Engineer: The target is a nuclear receptor domain-containing protein from Thelazia callipaeda.

Target sequence: MVKKLCKICKRKATGRHYGVESCEACKCFFRRVAKSRVKYYCQNGGSCKIDLDKRSSCQACRFNLCIDAGMTFLRK

Starting nanobody, numbered sequentially like the target: QVQLQESGGGLVQAGGSLRLSCAASGNLDYIFRMGWYRQAPGKERELVAGIYPNIPPRYADSVKGRFTISRDNAKNTVYLQMNSLKPEDTAVYYCAVITVEDIDSDDGYDYWGQGTQVTVSS

Here is the predicted structure of the unmutated complex.
């Protein structure tokens, strides 16, 4: 038996959100950032590891991981 | 409705440069991504470069360091500067825009140009 993991942060997935098997936290994060007028910058060269258990994460790199995993608003 | 007009394709020798343009018009209130895709004969369409409103541009590994995407917000125009062109870059290049219907919707739509041919000769 293989539990489904979030493609972005590796926590337990809650389903497919925006086309990607993901957890609720990454679902809500993607929706908020994609619609935000705020610009996000990586201060460490764009390769930050994302670990939501450690409370600090680079929002730009986390959004990049959402994009790389395939998150989008297209209907299917 | 969004309309896209591509221009700038053509024939160029290896090592040369081209600049593609994509003028967007229509309802552009909530753009998720503007970008360039390409499709070579016998291959699947691939994302070459994308601009998002809230993070830096992203590029396919095969074009990093050679291609630069940029946007002129006043003209709603996206550019792809292609330097150090290789025969492997030969493809039809498509401008594409993905929108979000509104701030409260999870639905979006994609819009595509008709494509512009880029041919890189040896």
């Amino acid at each position: 038996m293989v539990k489904k993991l979030c493609k972005i942060c590796k926590r337990k997935a809650t389903g497919r959100h925006y086309g990607v098997e993901s957890c609720e936290a990454c679902k809500c994060f993607f929706r908020r950032v994609a619609k935000s007028r705020v610009k996000y910058y990586c201060q460490n060269g764009g390769s930050c590891k994302i670990d939501l258990d450690k409370r600090s994460s680079c929002q730009a790199c986390r959004f990049n991981l959402c994009i790389d995993a395939g998150m989008t608003f297209l209907r299917k | 409705q969004v309309q896209l007009q591509e221009s700038g394709g053509g024939l160029v020798q290896a090592g040369g440069s081209l600049r593609l343009s994509c003028a967007a018009s229509g309802n552009l209130d909530y753009i998720f991504r503007m970008g360039w895709y390409r499709q070579a004969p016998g291959k699947e369409r691939e994302l070459v470069a994308g601009i998002y409103p809230n993070i830096p541009p992203r590029y396919a590994d095969s074009v990093k360091g050679r291609f630069t995407i940029s946007r002129d917000n006043a003209k709603n125009t996206v550019y792809l500067q292609m330097n150090s062109l290789k025969p492997e870059d030969t493809a039809v290049y498509y401008c594409a825009v993905i929108t979000v219907e509104d701030i409260d919707s999870d639905d979006g739509y994609d819009y595509w140009g008709q494509g512009t041919q880029v041919t890189v000769s040896s």

Analyst: All structures and effects here come from computational prediction, so real binding may differ.

Engineer: Does Gly108Ser, in the binder's CDR3, leave binding intact?

Analyst: No, it is predicted to impair binding. Gly108 forms a backbone-to-backbone hydrogen bond with target Phe73, and with serine the binder has no reliable placement. That close approach may leave little room for a side chain.

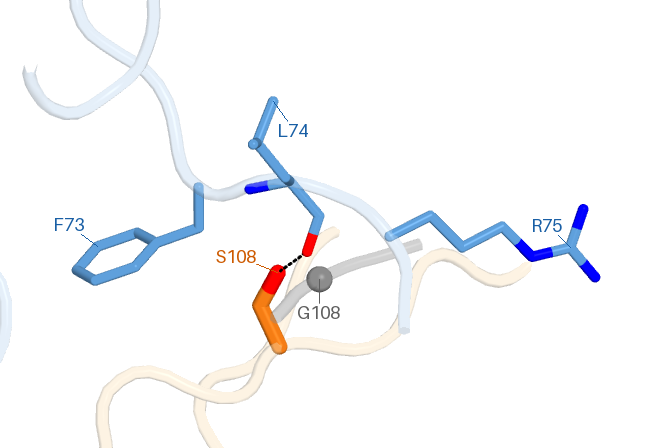
Gly108Ser near target Phe73, Leu74 and Arg75, with the old residue gray, the new one orange and the target blue. Here and below, any dashes link polar atoms that lie close in one sampled model; only those that persist from model to model count as bonds in the text.

Engineer: Is Glu101Leu, also in CDR3, worth it?

Analyst: Not for binding; no change is expected. Neither glutamate nor leucine keeps a lasting hold on the target, so the added hydrophobic surface has no partner.

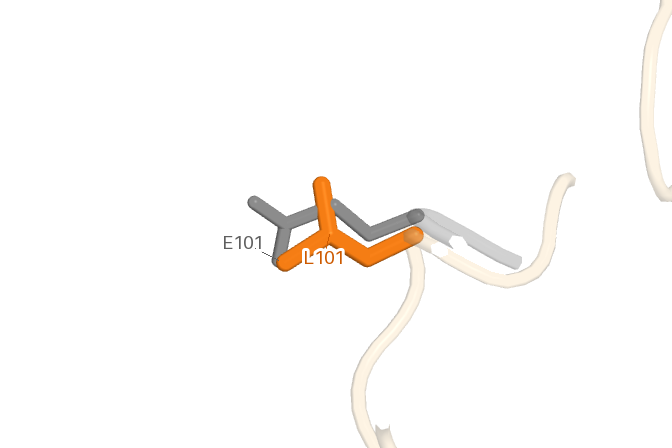
Glu101Leu, with no target residue near enough to show.

Engineer: Where does the Tyr109Asp variant stand relative to the incumbent?

Analyst: About level, as predicted. This CDR3 tyrosine only grazes target Leu74 and Arg75, whereas aspartate packs against Arg75 and forms a salt bridge with it. However, binder Ile98, Ile103 and Asp107 lose their packing on Leu74, Lys35 and Arg75 respectively, perhaps cancelling the benefit.

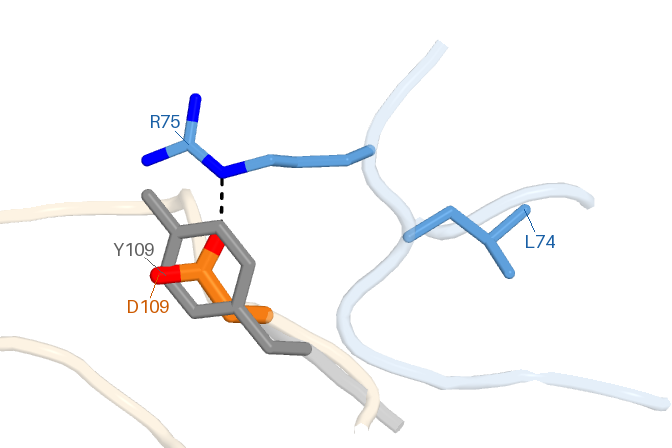
Tyr109Asp beside target Leu74 and Arg75.

Engineer: How would you characterise the impact of Gly108Val on the bound state?

Analyst: The modelled complex is destabilised. In place of glycine's backbone bond to target Phe73, valine gives an uncertain docking. A branched side chain appears to suit this spot no better than serine.

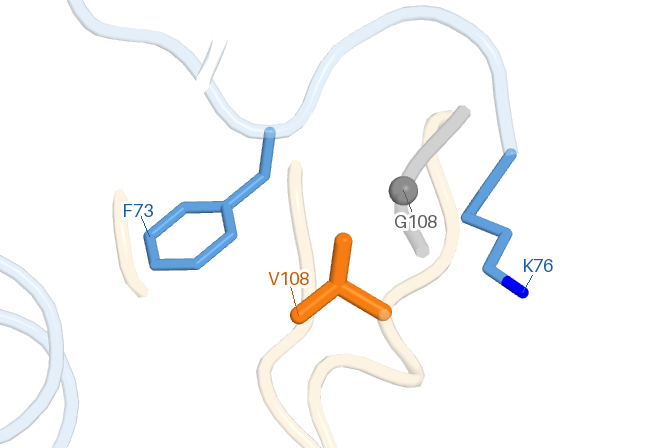
Gly108Val near target Phe73 and Lys76.

Engineer: Is binding impaired by Pro53Arg in CDR2?

Analyst: No, it is predicted to be roughly preserved. Proline's backbone hydrogen bond to target Lys39 goes, and arginine brings a positive charge close to target Arg37. Both look unfavourable, so the contacts don't explain the tolerance. The starting design remains the incumbent.

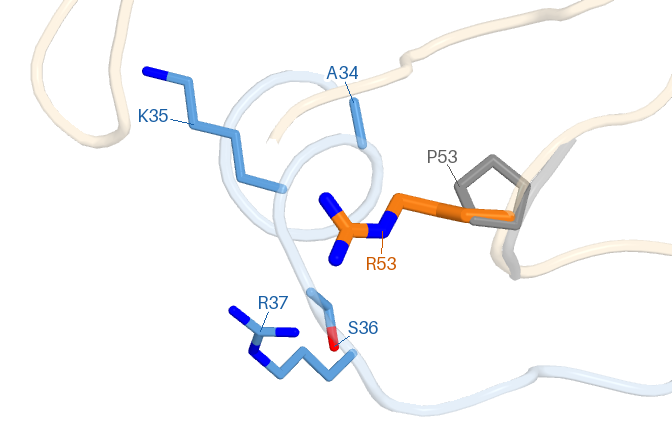
Pro53Arg alongside target Ala34, Lys35, Ser36 and Arg37.

Engineer: Does Asn54Pro, next along CDR2, leave binding intact?

Analyst: Yes, and predicted binding improves greatly. Asparagine hydrogen-bonds to the backbone of target Val33 and packs against Val33 and Tyr40. Proline gives up that bond, keeps the packing and a backbone bond with Tyr40, and also reaches Ala34 and Phe63. Its rigid, nonpolar ring probably suits this hydrophobic patch.

Elsewhere, binder Ile55 gains packing on target Ala60 and Asp106 forms a salt bridge with Lys35, while Ile103 and Asp107 lose packing. This variant becomes the incumbent.

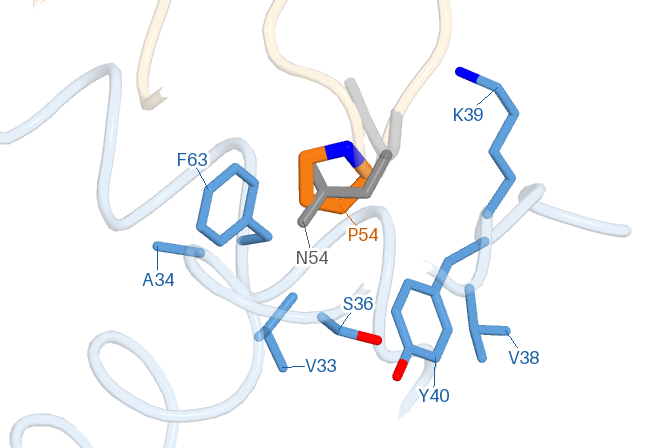
Asn54Pro among target Val33, Ala34, Tyr40 and Phe63.

Engineer: With Pro54 in place, is Gly108Ser worth it?

Analyst: Probably not; binding is predicted to fall sharply. Glycine's backbone pairing with target Phe73 again gives way to a complex that cannot be placed with confidence. The CDR2 improvement does not rescue it.

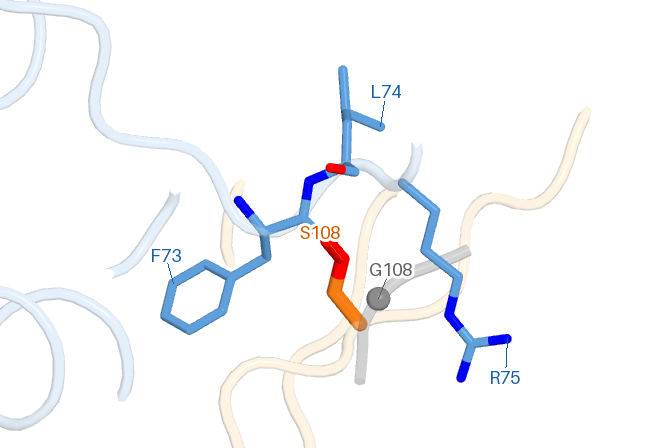
Gly108Ser in the Pro54 design, near target Phe73, Leu74 and Arg75.

Engineer: Where does Pro56Gly, in CDR2, stand against the incumbent?

Analyst: Ahead in predicted binding. Pro56 rests against target Tyr41, whereas glycine merely brushes Lys39, and binder Pro53 loses its backbone bond to Lys39. Those losses don't explain a gain, though a more flexible backbone may help the loop settle. The incumbent now carries Asn54Pro/Pro56Gly.

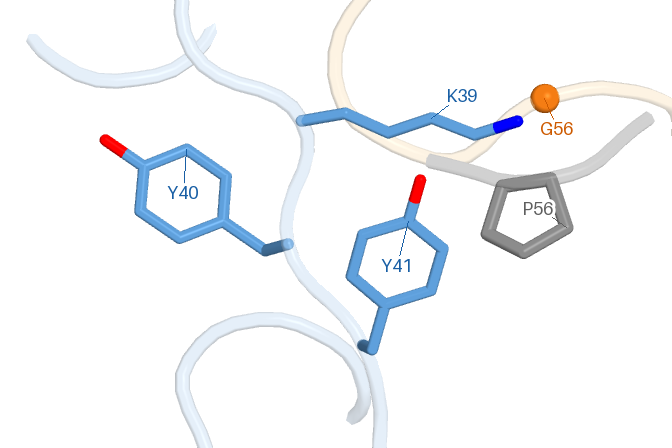
Pro56Gly beside target Lys39, Tyr40 and Tyr41.

Engineer: What does Pro54Gly do to the bound state?

Analyst: It is strongly destabilised in the prediction. Proline sits against target Val33, Ala34, Tyr40 and Phe63, with a backbone bond to Tyr40, but glycine yields no dependable binding arrangement. Removing the ring probably costs both packing and stiffness, so flexibility does not help everywhere in CDR2.

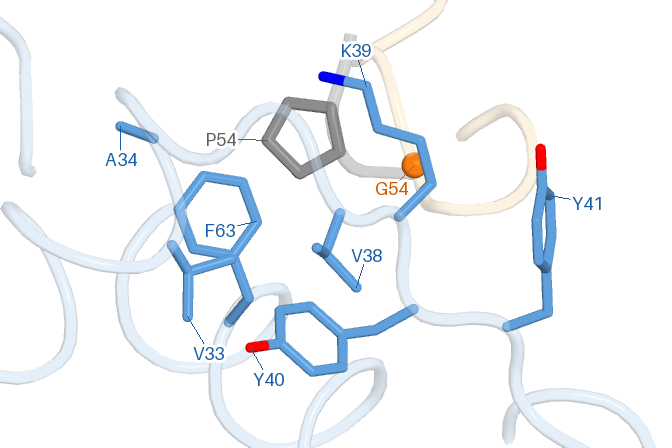
Pro54Gly amid target Val33, Ala34, Tyr40 and Phe63.

Engineer: Is binding impaired by Ile55Leu, in the same loop?

Analyst: Yes, it is expected to weaken. Both side chains pack against target Ala60, Phe63 and Asn64, so the contacts alone give no reason. Isoleucine branches nearer the backbone, which may fit this helical surface better.

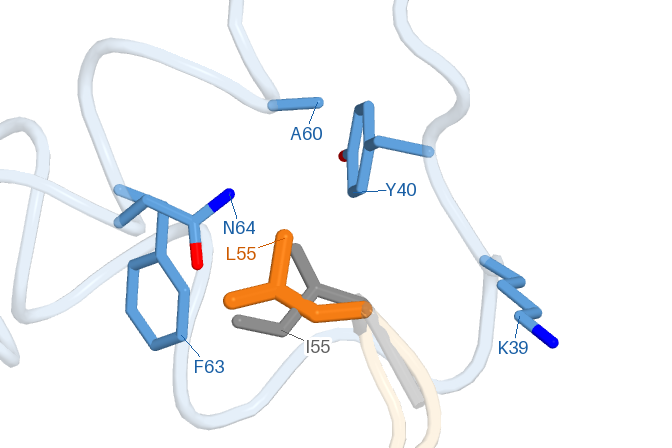
Ile55Leu facing target Ala60, Phe63 and Asn64.

Engineer: Does Tyr30Asn, in CDR1, leave binding intact?

Analyst: Yes, predicted binding is essentially untouched. Tyrosine only skims target Arg37, and asparagine makes no persistent contact, so the ring seems dispensable. Binder Val100 gains packing on target Lys35, while Pro54 loses Ala34, and Asp104 and Asp106 lose their bonds to Arg31.

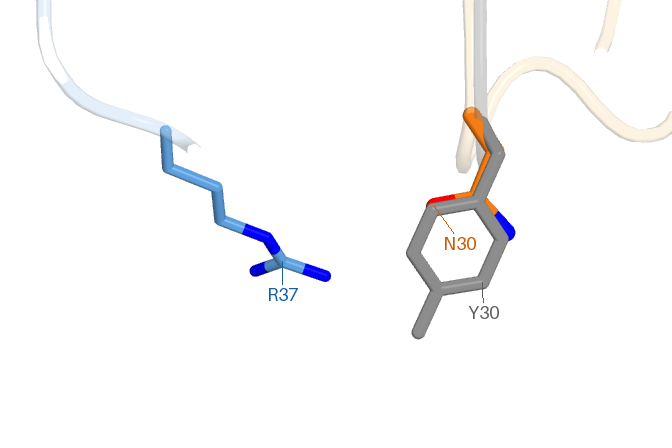
Tyr30Asn near target Arg37.

Engineer: Is the neighbouring Asp29Glu worth making?

Analyst: Not for binding; little difference is expected. Aspartate has a backbone hydrogen bond to target Arg37, while glutamate makes only glancing contact. The longer acidic side chain finds no salt bridge, and the lost bond appears to matter little.

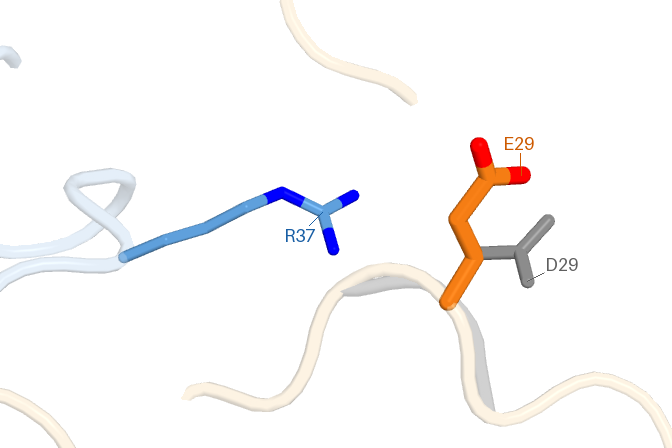
Asp29Glu near target Arg37.

Engineer: Back in CDR3, where does Ile103Ala stand relative to the incumbent?

Analyst: Level with it in predicted binding. Both residues hydrogen-bond to target Lys35 through the backbone, which probably explains why the side chain can shrink. Binder Pro54 loses its packing on target Ala34 without evident cost.

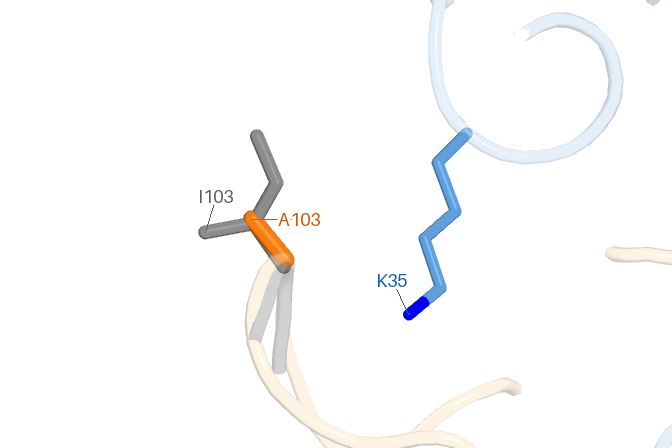
Ile103Ala beside target Lys35.

Engineer: How does Ser105Gly, further along that loop, affect the bound state?

Analyst: Its computed stability is about the same. Glycine retains serine's backbone bond to target Lys35, so the hydroxyl seems unnecessary. Binder Phe32 loses packing on target Ala34, Asp104 its backbone bond to Arg31, and Asp106 its salt bridge with Lys35. The incumbent is still Asn54Pro/Pro56Gly.

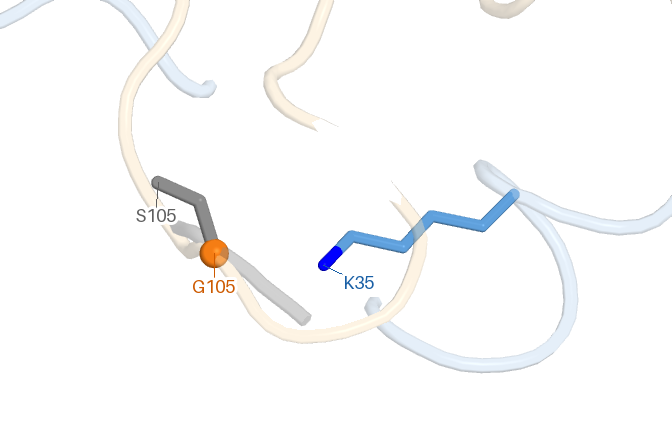
Ser105Gly beside target Lys35.

Engineer: Is binding impaired by Val100Phe in CDR3?

Analyst: Not at all; it is predicted to be enhanced. Valine packs only against target Phe73, while the larger aromatic ring also reaches Ala34 and Lys35. Binder Glu101 gains a backbone bond to Lys35.

The broader packing apparently outweighs the loss of Asp104's backbone bond to target Arg31 and Asp106's salt bridges with Arg31 and Lys35. The substitution joins the incumbent.

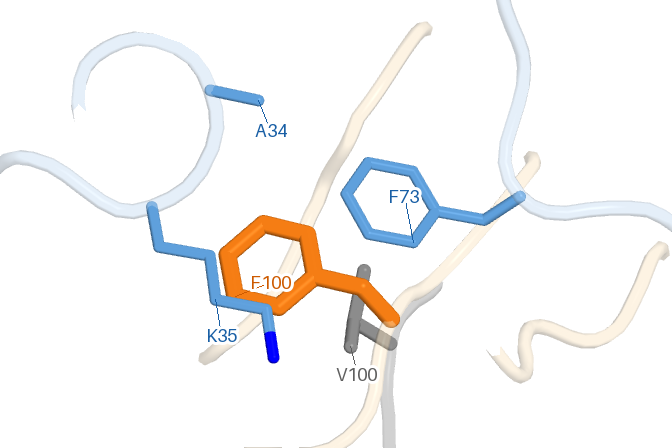
Val100Phe against target Ala34, Lys35 and Phe73.

Engineer: With Phe100 present, does Gly108Ser leave binding intact?

Analyst: No, predicted binding drops. This time serine has a defined position, packing against target Phe73 and hydrogen-bonding to its backbone, but glycine's backbone-to-backbone bond is gone. Binder Ile98 gains packing on Phe73 and Asp106 regains its bridge with Arg31, while Glu101 loses its bond to Lys35. Glycine's close backbone pairing seems worth more than these replacements.

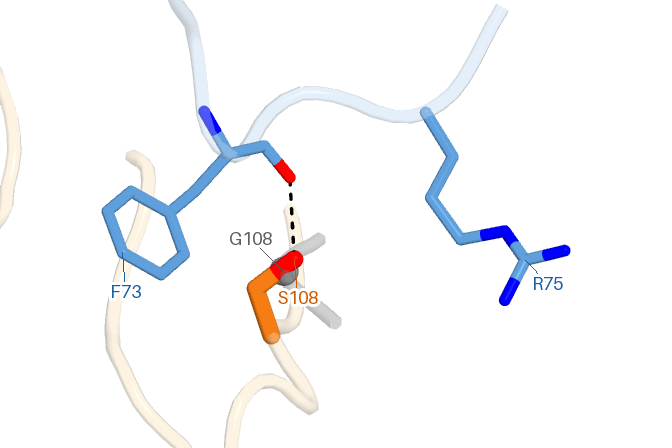
Gly108Ser in the Phe100 design, near target Phe73 and Arg75.

Engineer: Is Tyr109Ser worth it?

Analyst: Probably not; a fall in binding is predicted. Both residues make only marginal contact with target Leu74. Binder Glu101 loses its backbone bond to target Lys35, while Asp102 gains one and Ile103 packs there. CDR3 may be shifting unfavourably, but aspartate at 109 is tolerated in the starting design, so the cause is unclear.

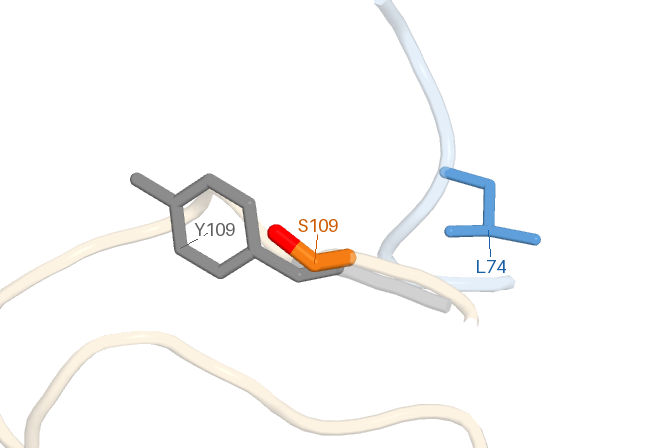
Tyr109Ser near target Leu74.

Engineer: Which design comes out best overall?

Analyst: Asn54Pro/Pro56Gly/Val100Phe, which has a confidently modelled interface and far better predicted binding than the start.

Its sequence is: QVQLQESGGGLVQAGGSLRLSCAASGNLDYIFRMGWYRQAPGKERELVAGIYPPIGPRYADSVKGRFTISRDNAKNTVYLQMNSLKPEDTAVYYCAVITFEDIDSDDGYDYWGQGTQVTVSS

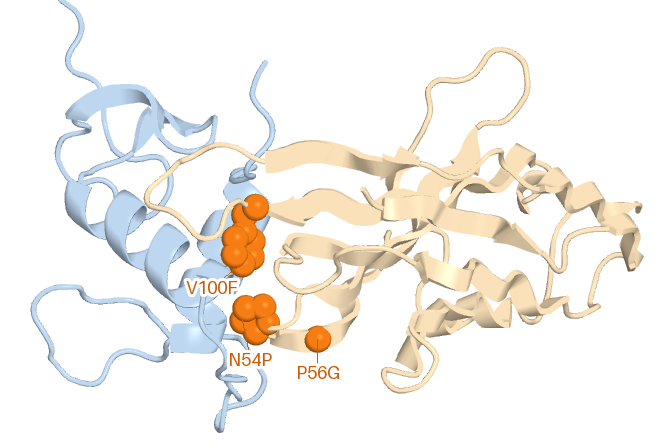
The final complex, with the target pale blue, the binder pale orange and the substituted positions as orange spheres.

Engineer: What does this target want from a binder?

Analyst: The predictions favour well-fitted hydrophobic side chains: proline at binder position 54 against target Val33, Tyr40 and Phe63, isoleucine at 55 against Ala60 and Phe63, and phenylalanine at 100 across Ala34, Lys35 and Phe73. They also favour glycine at 56, and at 108, where the backbone pairs with target Phe73.

Other modelled contacts go untested by substitution. Binder Phe32 lies against target Phe30, Ala34, Ile67, Thr72 and Phe73, Tyr52 against Ile67, and Ile98 and Asp110 against Leu74. Asp106 hydrogen-bonds to target Tyr18, while binder Arg58, Asp104 and Asp107 form salt bridges with Asp68, Arg31 and Arg75 respectively.

Binder positions 29, 30, 53, 101, 103 and 105 tolerate the substitutions tried, and an added salt bridge at 109 brings no predicted gain. The predictions argue against serine or valine at 108, glycine at 54, leucine at 55 and serine at 109.